# Designing a minibinder against a bacterial cytidyltransferase-related enzyme

A surface that mixes greasy side chains with charges and exposed backbone poses a chemical problem. A binder has to cover the nonpolar parts while giving a partner to any polar group that it cuts off from water. The site considered here, on a bacterial cytidyltransferase-related enzyme, was such a mixture.

Target sequence: MTTAITFGAFDLLHYGHLRLLARMAEMASHVIVGLATDEVIMACGKAAPFYRFEIRQEMLLHTCYVNQVLRHGSAIDGGGRVKIIQEKIDFVQSHQVNLVVMGSDWRGEYDFLKPYCDVCYLERTPDISTTKIKQQLSGAVMAD

Starting binder, 64 residues: QEYLEQRGDKLIAYFYMNGRDREKIIDIDDRFFPAVIYRERDGYVVVQVFNKEMRMIEKVEIKN

Structure prediction before any mutation:
Amino acid sequence: MTTAITFGAFDLLHYGHLRLLARMAEMASHVIVGLATDEVIMACGKAAPFYRFEIRQEMLLHTCYVNQVLRHGSAIDGGGRVKIIQEKIDFVQSHQVNLVVMGSDWRGEYDFLKPYCDVCYLERTPDISTTKIKQQLSGAVMAD
Amino acid sequence: QEYLEQRGDKLIAYFYMNGRDREKIIDIDDRFFPAVIYRERDGYVVVQVFNKEMRMIEKVEIKN
Repeated sequence: MTTAITFGAFDLLHYGHLRLLARMAEMASHVIVGLATDEVIMACGKAAPFYRFEIRQEMLLHTCYVNQVLRHGSAIDGGGRVKIIQEKIDFVQSHQVNLVVMGSDWRGEYDFLKPYCDVCYLERTPDISTTKIKQQLSGAVMAD
Repeated sequence: QEYLEQRGDKLIAYFYMNGRDREKIIDIDDRFFPAVIYRERDGYVVVQVFNKEMRMIEKVEIKN
């Protein structure tokens, strides 16, 4: 069994997310998403997600690609950002992960996992992002 | 084995290399930036420093 993990918010699940997950499913027989909690997303300086954690988790598990979702962010208090790094390491070890897959926007930044497994960076589908979708939706509302 | 210590605006990496305990000082601008130290399989030591948004701002490779 080959296990792959990716980390992210996966808010407003879109084609770019599905392309990444599909490519992970071609590389591994077990696909895990380390899904950022609402709290971790906001602690890292991002806007609150459109969908709360439980909705984002449910949407991922209804894809044909994702076998497991892990709650990523339980250690945010008291030094949280250092513990966020350690939690990723802990997930890779405890779930016997063989491969970490990230979009190329993150190139090099997950290399601290290389002592434990392979790390792969894939090119994103261009012009598709949660940020761009939110901008387009806000523009449509304002135009009415 | 490998570990980091923050002292003021300095991050100090402690590691074993070339038969002895070594240290390397890394200047940082934000005293609360998260960082991680690890050893690559070819034996050199790496420190990654991240900002408050969890984006990498520095990667230091310490080779023989």

Every structure and outcome below came from computer prediction, and nothing was measured at the bench. A script chose the mutations, and each variant was built from the best design so far and compared with it.

The starting binder faced the target with a β-sheet. Its Pro34, Val36 and Tyr38 on strand 4, and Gln48 and Phe50 on strand 5, lay across the target's Arg81, Ile85, Phe112 and their neighbours. The binder's loop from Lys52 to Met56 reached target residues Cys44, Arg81, Asp105, Trp106 and Glu109, and its Lys59 on strand 6 met the target's Asp111.

## Strand 4 and the loop after strand 5

The first variant, A35M, replaced a strand 4 alanine that only grazed the target's Ile85. Predicted binding was far weaker, and the complex could not be modelled with confidence. Neighbouring side chains on a strand point to opposite faces, so position 35 probably faced away from the main contact, where a methionine may have disturbed the binder's own packing.

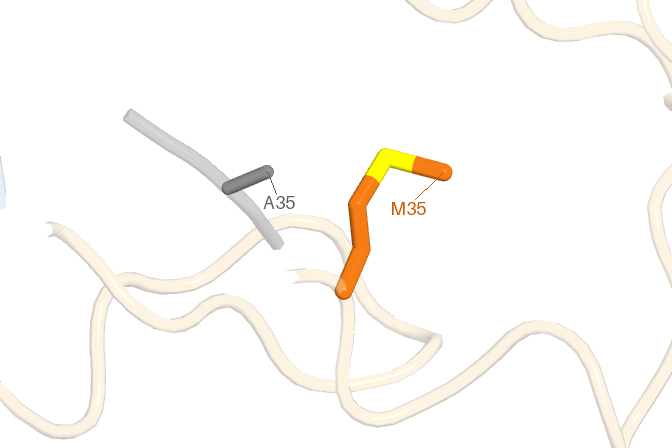
A35M laid onto the earlier design's pose, with the old side chain gray and the new one orange; target residues, blue in these close-ups, are too distant to appear here. In every panel, a dashed line is a polar contact in that particular model; a bond that most other predictions lack is treated as absent in the text.

K52W/M56N changed two loop residues. The backbone of Lys52 had hydrogen-bonded to the target's Arg81, while Met56 had rested against the target's Glu109 and bonded to it through its own backbone. The pair came out far behind in the prediction, with no reliable placement on the target. Backbone bonds can survive a substitution in principle, but new side chains may reshape the loop that presents them. Either mutation could have been responsible.

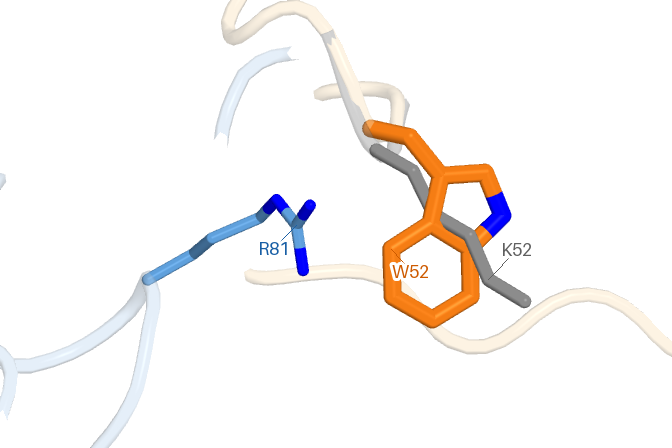
K52W shown with the target's Arg81.

In the same loop, E53L put leucine in place of a glutamate that lay against the target's Cys44. This variant ranked much worse, and its binding position was uncertain. Leucine might seem a natural neighbour for cysteine, and the contacts did not explain the result. Perhaps this position was exposed enough to favor a polar side chain.

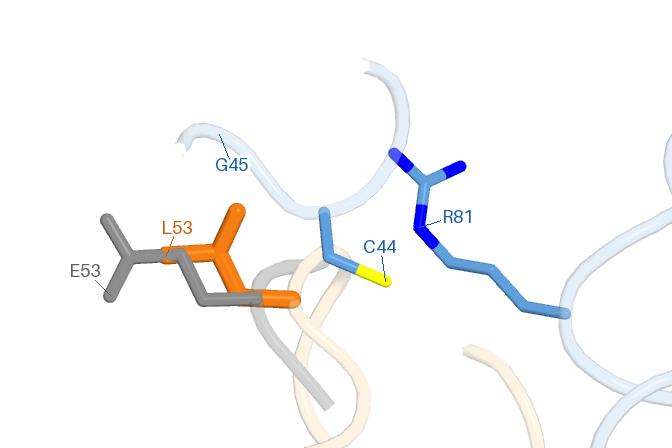
E53L overlaid on the earlier design's pose, near the target's Cys44, Gly45 and Arg81.

## Strands 5 and 6 at the target's acidic edge

Lys59 of the binder formed a salt bridge with the target's Asp111, and K59E reversed its charge. A large predicted loss followed, leaving no dependable model of the complex. The likely reason was electrostatic, since an attractive pair had been exchanged for two carboxylates that would repel each other.

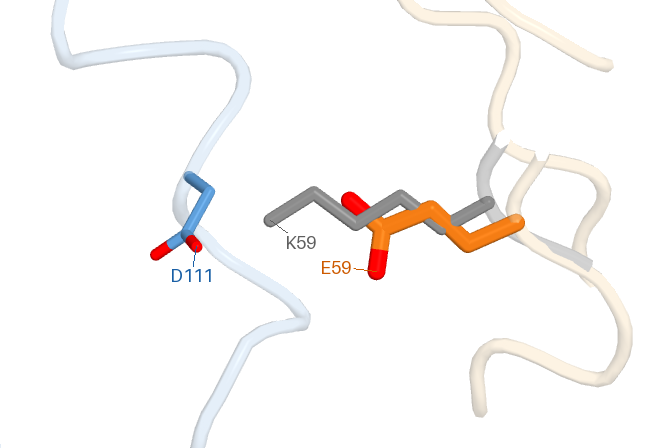
K59E beside the target's Asp111.

Q48S/K52E shortened a strand 5 glutamine and made loop position 52 acidic. Gln48 had hydrogen-bonded to the target backbone at Gly108, Glu109 and Phe112 and leaned on the Phe112 side chain, while Lys52 had made its backbone bond to Arg81. The variant ranked far worse and could not be placed reliably. Serine was probably too short to reach the same backbone groups, although the charge reversal may also have mattered.

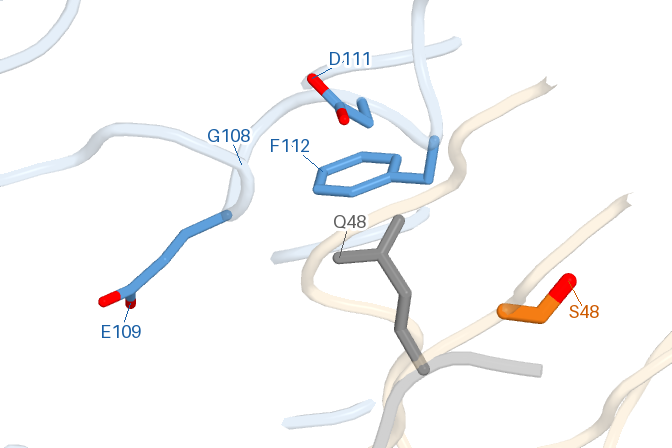
Q48S laid onto the earlier design's pose, with the target's Gly108, Glu109, Asp111 and Phe112.

F50W/E53W introduced tryptophans at Phe50, which covered the target's Ile85 and Phe112, and at Glu53, beside the target's Cys44. Predicted binding was much weaker. Trp50 kept both nonpolar contacts and also touched and hydrogen-bonded to Glu109, while Trp53 lay against Gly45. However, the binder's Gln48 lost its bond to the Glu109 backbone and its packing against Phe112. The bulky rings may have shifted the fit, and a new hydrogen bond was evidently no guarantee of a better prediction.

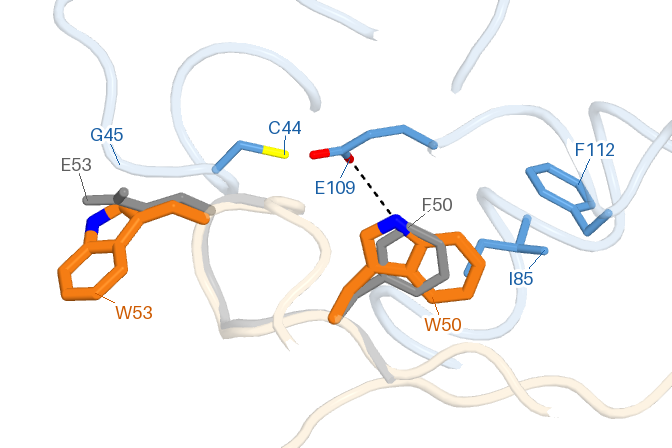
F50W/E53W among the target's Cys44, Gly45, Ile85, Glu109 and Phe112.

## Positions 38, 48 and 54 across the nonpolar surface

Y38W/M54E altered opposite ends of the interface. Tyr38 had lain over the target's Asp111, Phe112 and Pro115, and Met54 against its Cys44, Arg81 and Ile85. The prediction was essentially unchanged. Trp38 kept the tyrosine's partners and added Lys114, while Glu54 touched Cys44 and Ile84. The binder's Phe32 now met Arg81, but Pro34 and Lys52 lost their contacts with that arginine, and Glu53 left Cys44. Both mutations may have been tolerated, or a gain from one may have hidden a loss from the other.

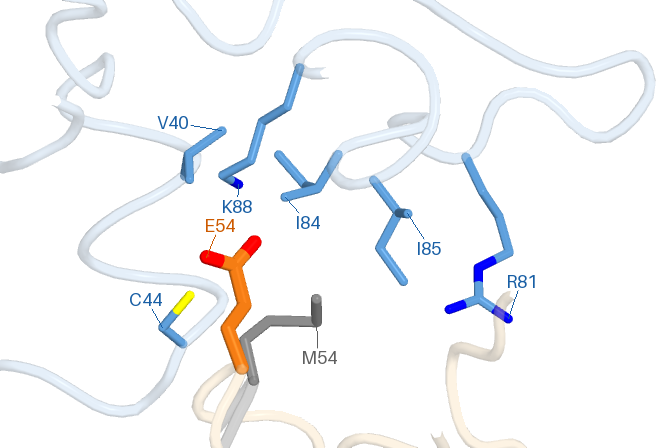
M54E surrounded by the target's Val40, Cys44, Arg81, Ile84, Ile85 and Lys88.

Y38A/Q48H removed the ring that covered the target's Asp111, Phe112 and Pro115, and replaced the glutamine that bonded to the nearby target backbone. It fell far behind in the prediction, with no trustworthy arrangement of the two chains. Alanine would offer little surface, and histidine would hold its polar atoms differently from glutamine, but the two effects could not be separated.

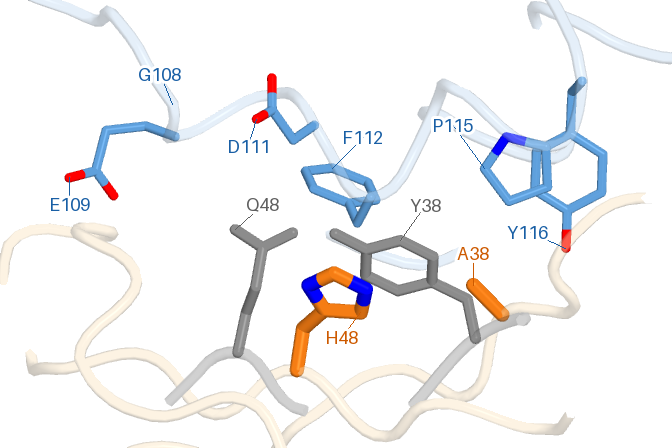
Y38A/Q48H with the target's Gly108, Glu109, Asp111, Phe112, Pro115 and Tyr116.

Y38I changed that tyrosine alone, putting a branched aliphatic side chain opposite the same target residues. The result was a large predicted loss and an uncertain binding position. Isoleucine is hydrophobic and well suited to strands, so those properties were apparently not enough. It probably lacked the reach and flat face that tyrosine and tryptophan shared.

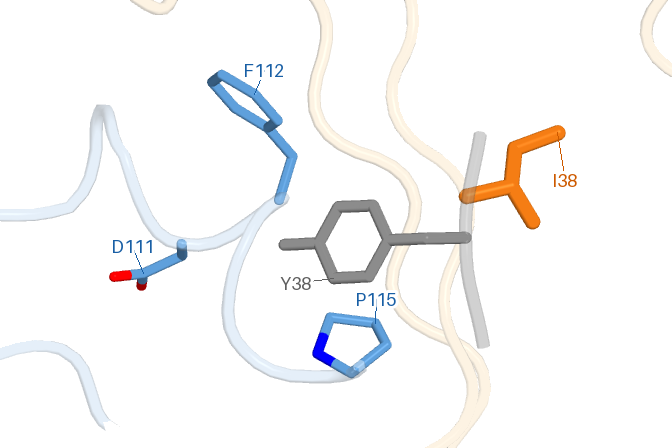
Y38I overlaid on the earlier design's pose, facing the target's Asp111, Phe112 and Pro115.

M54L was a conservative exchange of the loop methionine that touched the target's Cys44, Arg81 and Ile85. It ranked about level with the best design so far and was not carried forward. Leucine kept those contacts and added Ile84. Together with the earlier glutamate variant, this suggested a position with some latitude in side-chain chemistry.

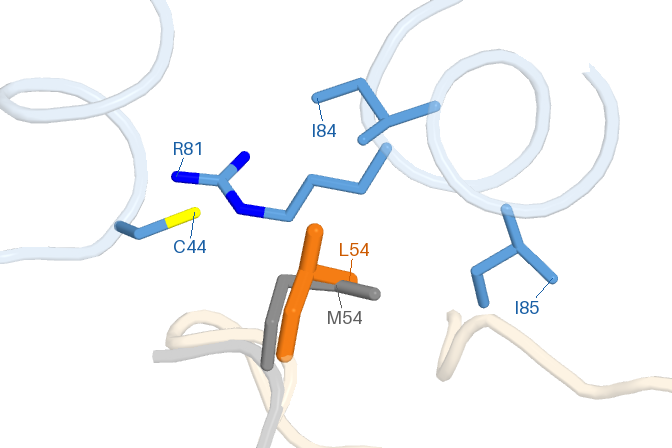
M54L against the target's Cys44, Arg81, Ile84 and Ile85.

Y38K offered a positive charge where the tyrosine had touched the target's Asp111, Phe112 and Pro115. Predicted binding was far weaker, and no convincing complex emerged. Lysine could in principle have paired with Asp111, but a thin, flexible chain was probably a poor substitute for a ring over Phe112 and Pro115.

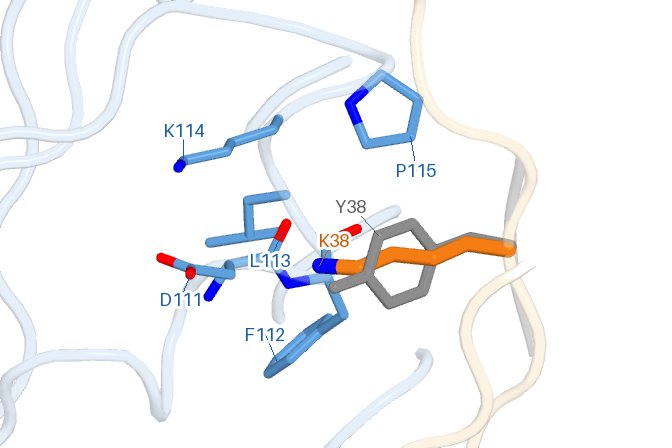
Y38K laid onto the earlier design's pose, near the target's Asp111, Phe112, Leu113, Lys114 and Pro115.

## Around the target's Ile85

F50K/K52M placed a charge at Phe50, which bridged the target's Ile85 and Phe112, and removed one at Lys52, whose backbone bonded to Arg81. The variant ranked much worse and had no well-defined position on the target. Burying lysine between nonpolar residues would be costly, which made F50K the more obvious suspect, though it was not tested alone. The starting binder remained the best design so far.

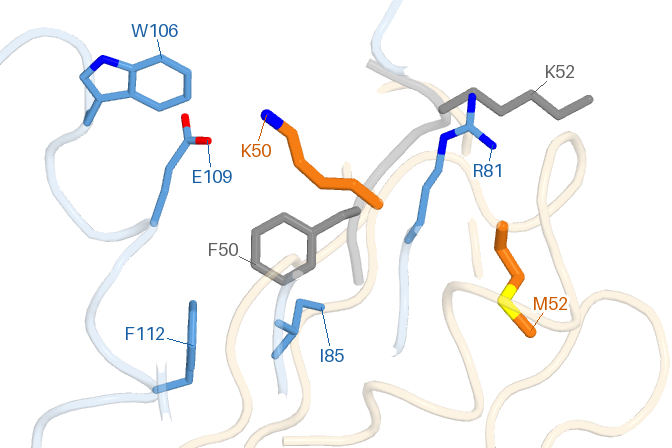
F50K/K52M superposed on the earlier design's pose, with the target's Arg81, Ile85, Trp106, Glu109 and Phe112.

R31S/F50Y shortened a loop arginine that made no consistent contact with the target, and added a hydroxyl to the ring over Ile85 and Phe112. Predicted binding was stronger, and this became the best design so far, with both mutations carried forward. Ser31 stayed clear of the target. Tyr50 kept the ring contacts and hydrogen-bonded to the backbone of Glu109. Meanwhile, the binder's Gln48 gave up its backbone bonds to Glu109 and Phe112, and Pro34 left Arg81.

Tyrosine may have supplied a polar partner with less added bulk than tryptophan. An indirect effect of R31S was also possible, so neither mutation could take sole credit.

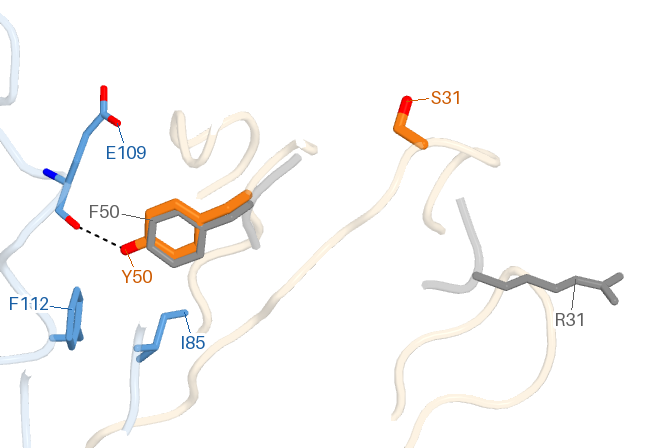
R31S/F50Y, with the target's Ile85, Glu109 and Phe112 drawn.

P34D replaced a strand 4 proline that by now only brushed the target's Ile85. It came out ahead in the prediction and joined R31S/F50Y in the best design so far. Asp34 settled against Ile85, and the binder's Phe33 gained contact with Arg81. No salt bridge appeared, so charge pairing was not an evident explanation. Removing proline, which restricts the backbone and lacks an amide hydrogen, may have let the strand sit more closely.

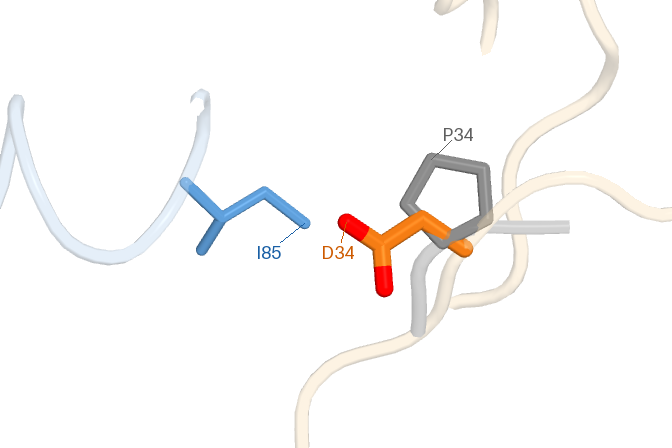
P34D next to the target's Ile85.

Y50H/K52F exchanged the tyrosine that covered the target's Ile85 and Phe112 and bonded to the Glu109 backbone, along with a lysine that now just skimmed Ala43, Cys44 and Gly45. The predicted loss was large. His50 retained only Ile85, and Phe52 made glancing contact with Ala43 and Cys44. The binder's Asp34 gained a bond to the Ile85 backbone, and Gln48 switched its backbone bonds from Gly108 to Glu109 and Phe112. The smaller, more polar histidine probably could not span the patch, although Phe52 may have contributed.

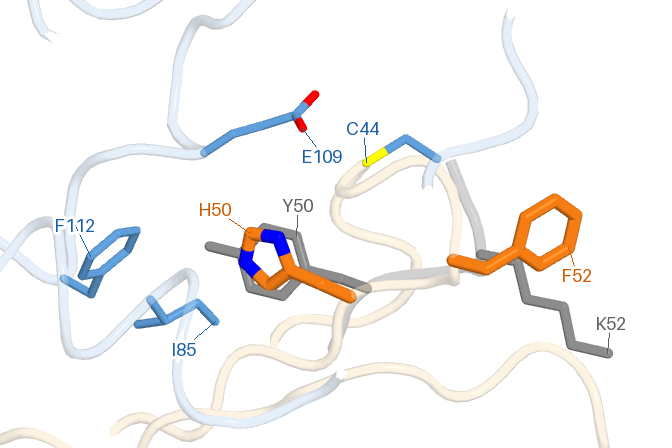
Y50H/K52F near the target's Cys44, Ile85, Glu109 and Phe112.

## Strands 3 and 5

I25T made a strand 3 residue more polar, at a position with no persistent target contact. It ranked about the same and was not kept. Threonine also stayed away from the target, and its similar β-branched shape presumably suited the strand.

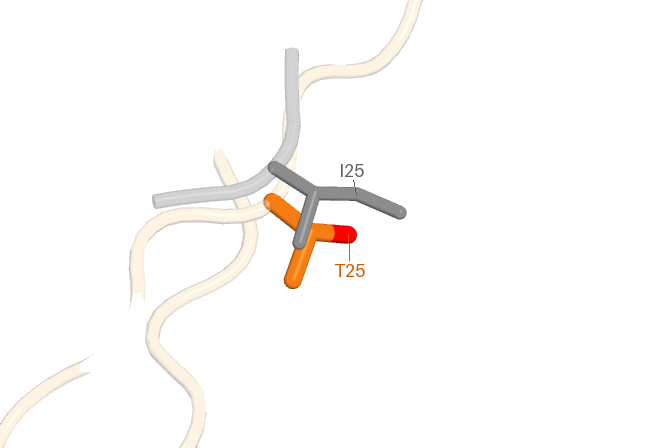
I25T, with no target residue near enough to be drawn.

Q48L replaced the amide of Gln48, which in the best design so far hydrogen-bonded to the target backbone at Gly108, with a nonpolar group. Predicted binding was much weaker. Leu48 lay against Phe112 but could not make that bond. The binder's Tyr50 also lost contact with Phe112, and Lys59 lost its salt bridge to Asp111. The glutamine therefore seemed to help position its neighbours, a reading consistent with the losses in the serine and histidine variants.

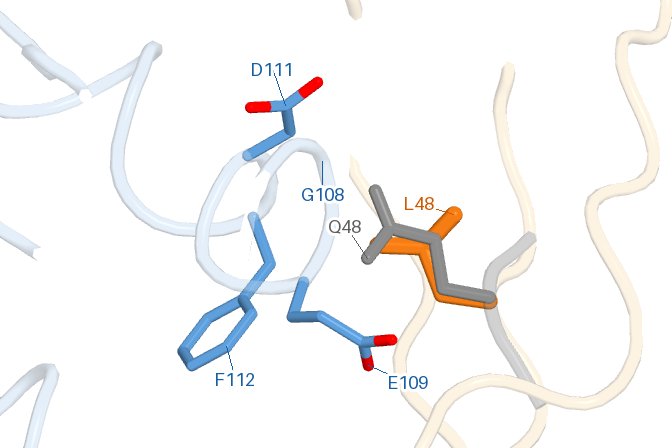
Q48L facing the target's Gly108, Glu109, Asp111 and Phe112.

## The resulting interface

The best design overall carried R31S/P34D/F50Y. It ranked far better than the starting binder, and its interface was predicted with confidence.

Final sequence: QEYLEQRGDKLIAYFYMNGRDREKIIDIDDSFFDAVIYRERDGYVVVQVYNKEMRMIEKVEIKN

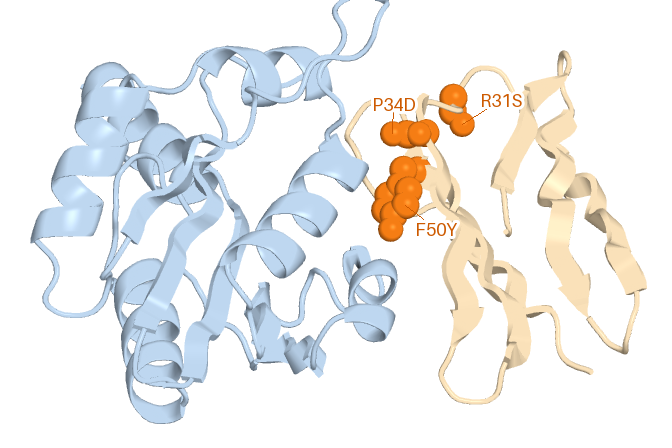
The whole final complex, with the target pale blue, the binder pale orange and the side chains that differ from the start as orange spheres.

The predictions favored a binder that covered the target's Ile85 and Phe112 with Val36 and an aromatic residue at position 50, where tyrosine also reached the Glu109 backbone. They favored a broad ring at position 38 over Phe112 and Pro115, and aspartate over proline at position 34, with Phe33 against Arg81.

Along the target's acidic edge, they favored glutamine at position 48 for the Gly108 backbone and a positive charge at position 59 for Asp111. The binder's Met56 lay against Gly108 and Glu109. Its Arg55, which was never varied, bonded to the Asp105 backbone, rested on Trp106 and formed a salt bridge with Glu109. Position 54 accepted either methionine or leucine against Cys44, Ile84 and Ile85.

The changes that the predictions disfavored were a non-aromatic residue at position 38, a negative charge at 59, loss of the amide at 48, methionine at 35 and a large hydrophobic residue at 53. Variants with tryptophan, lysine or histidine at position 50, or with any tested replacement of Lys52, also ranked far worse, but each carried a second mutation, so those warnings were less certain.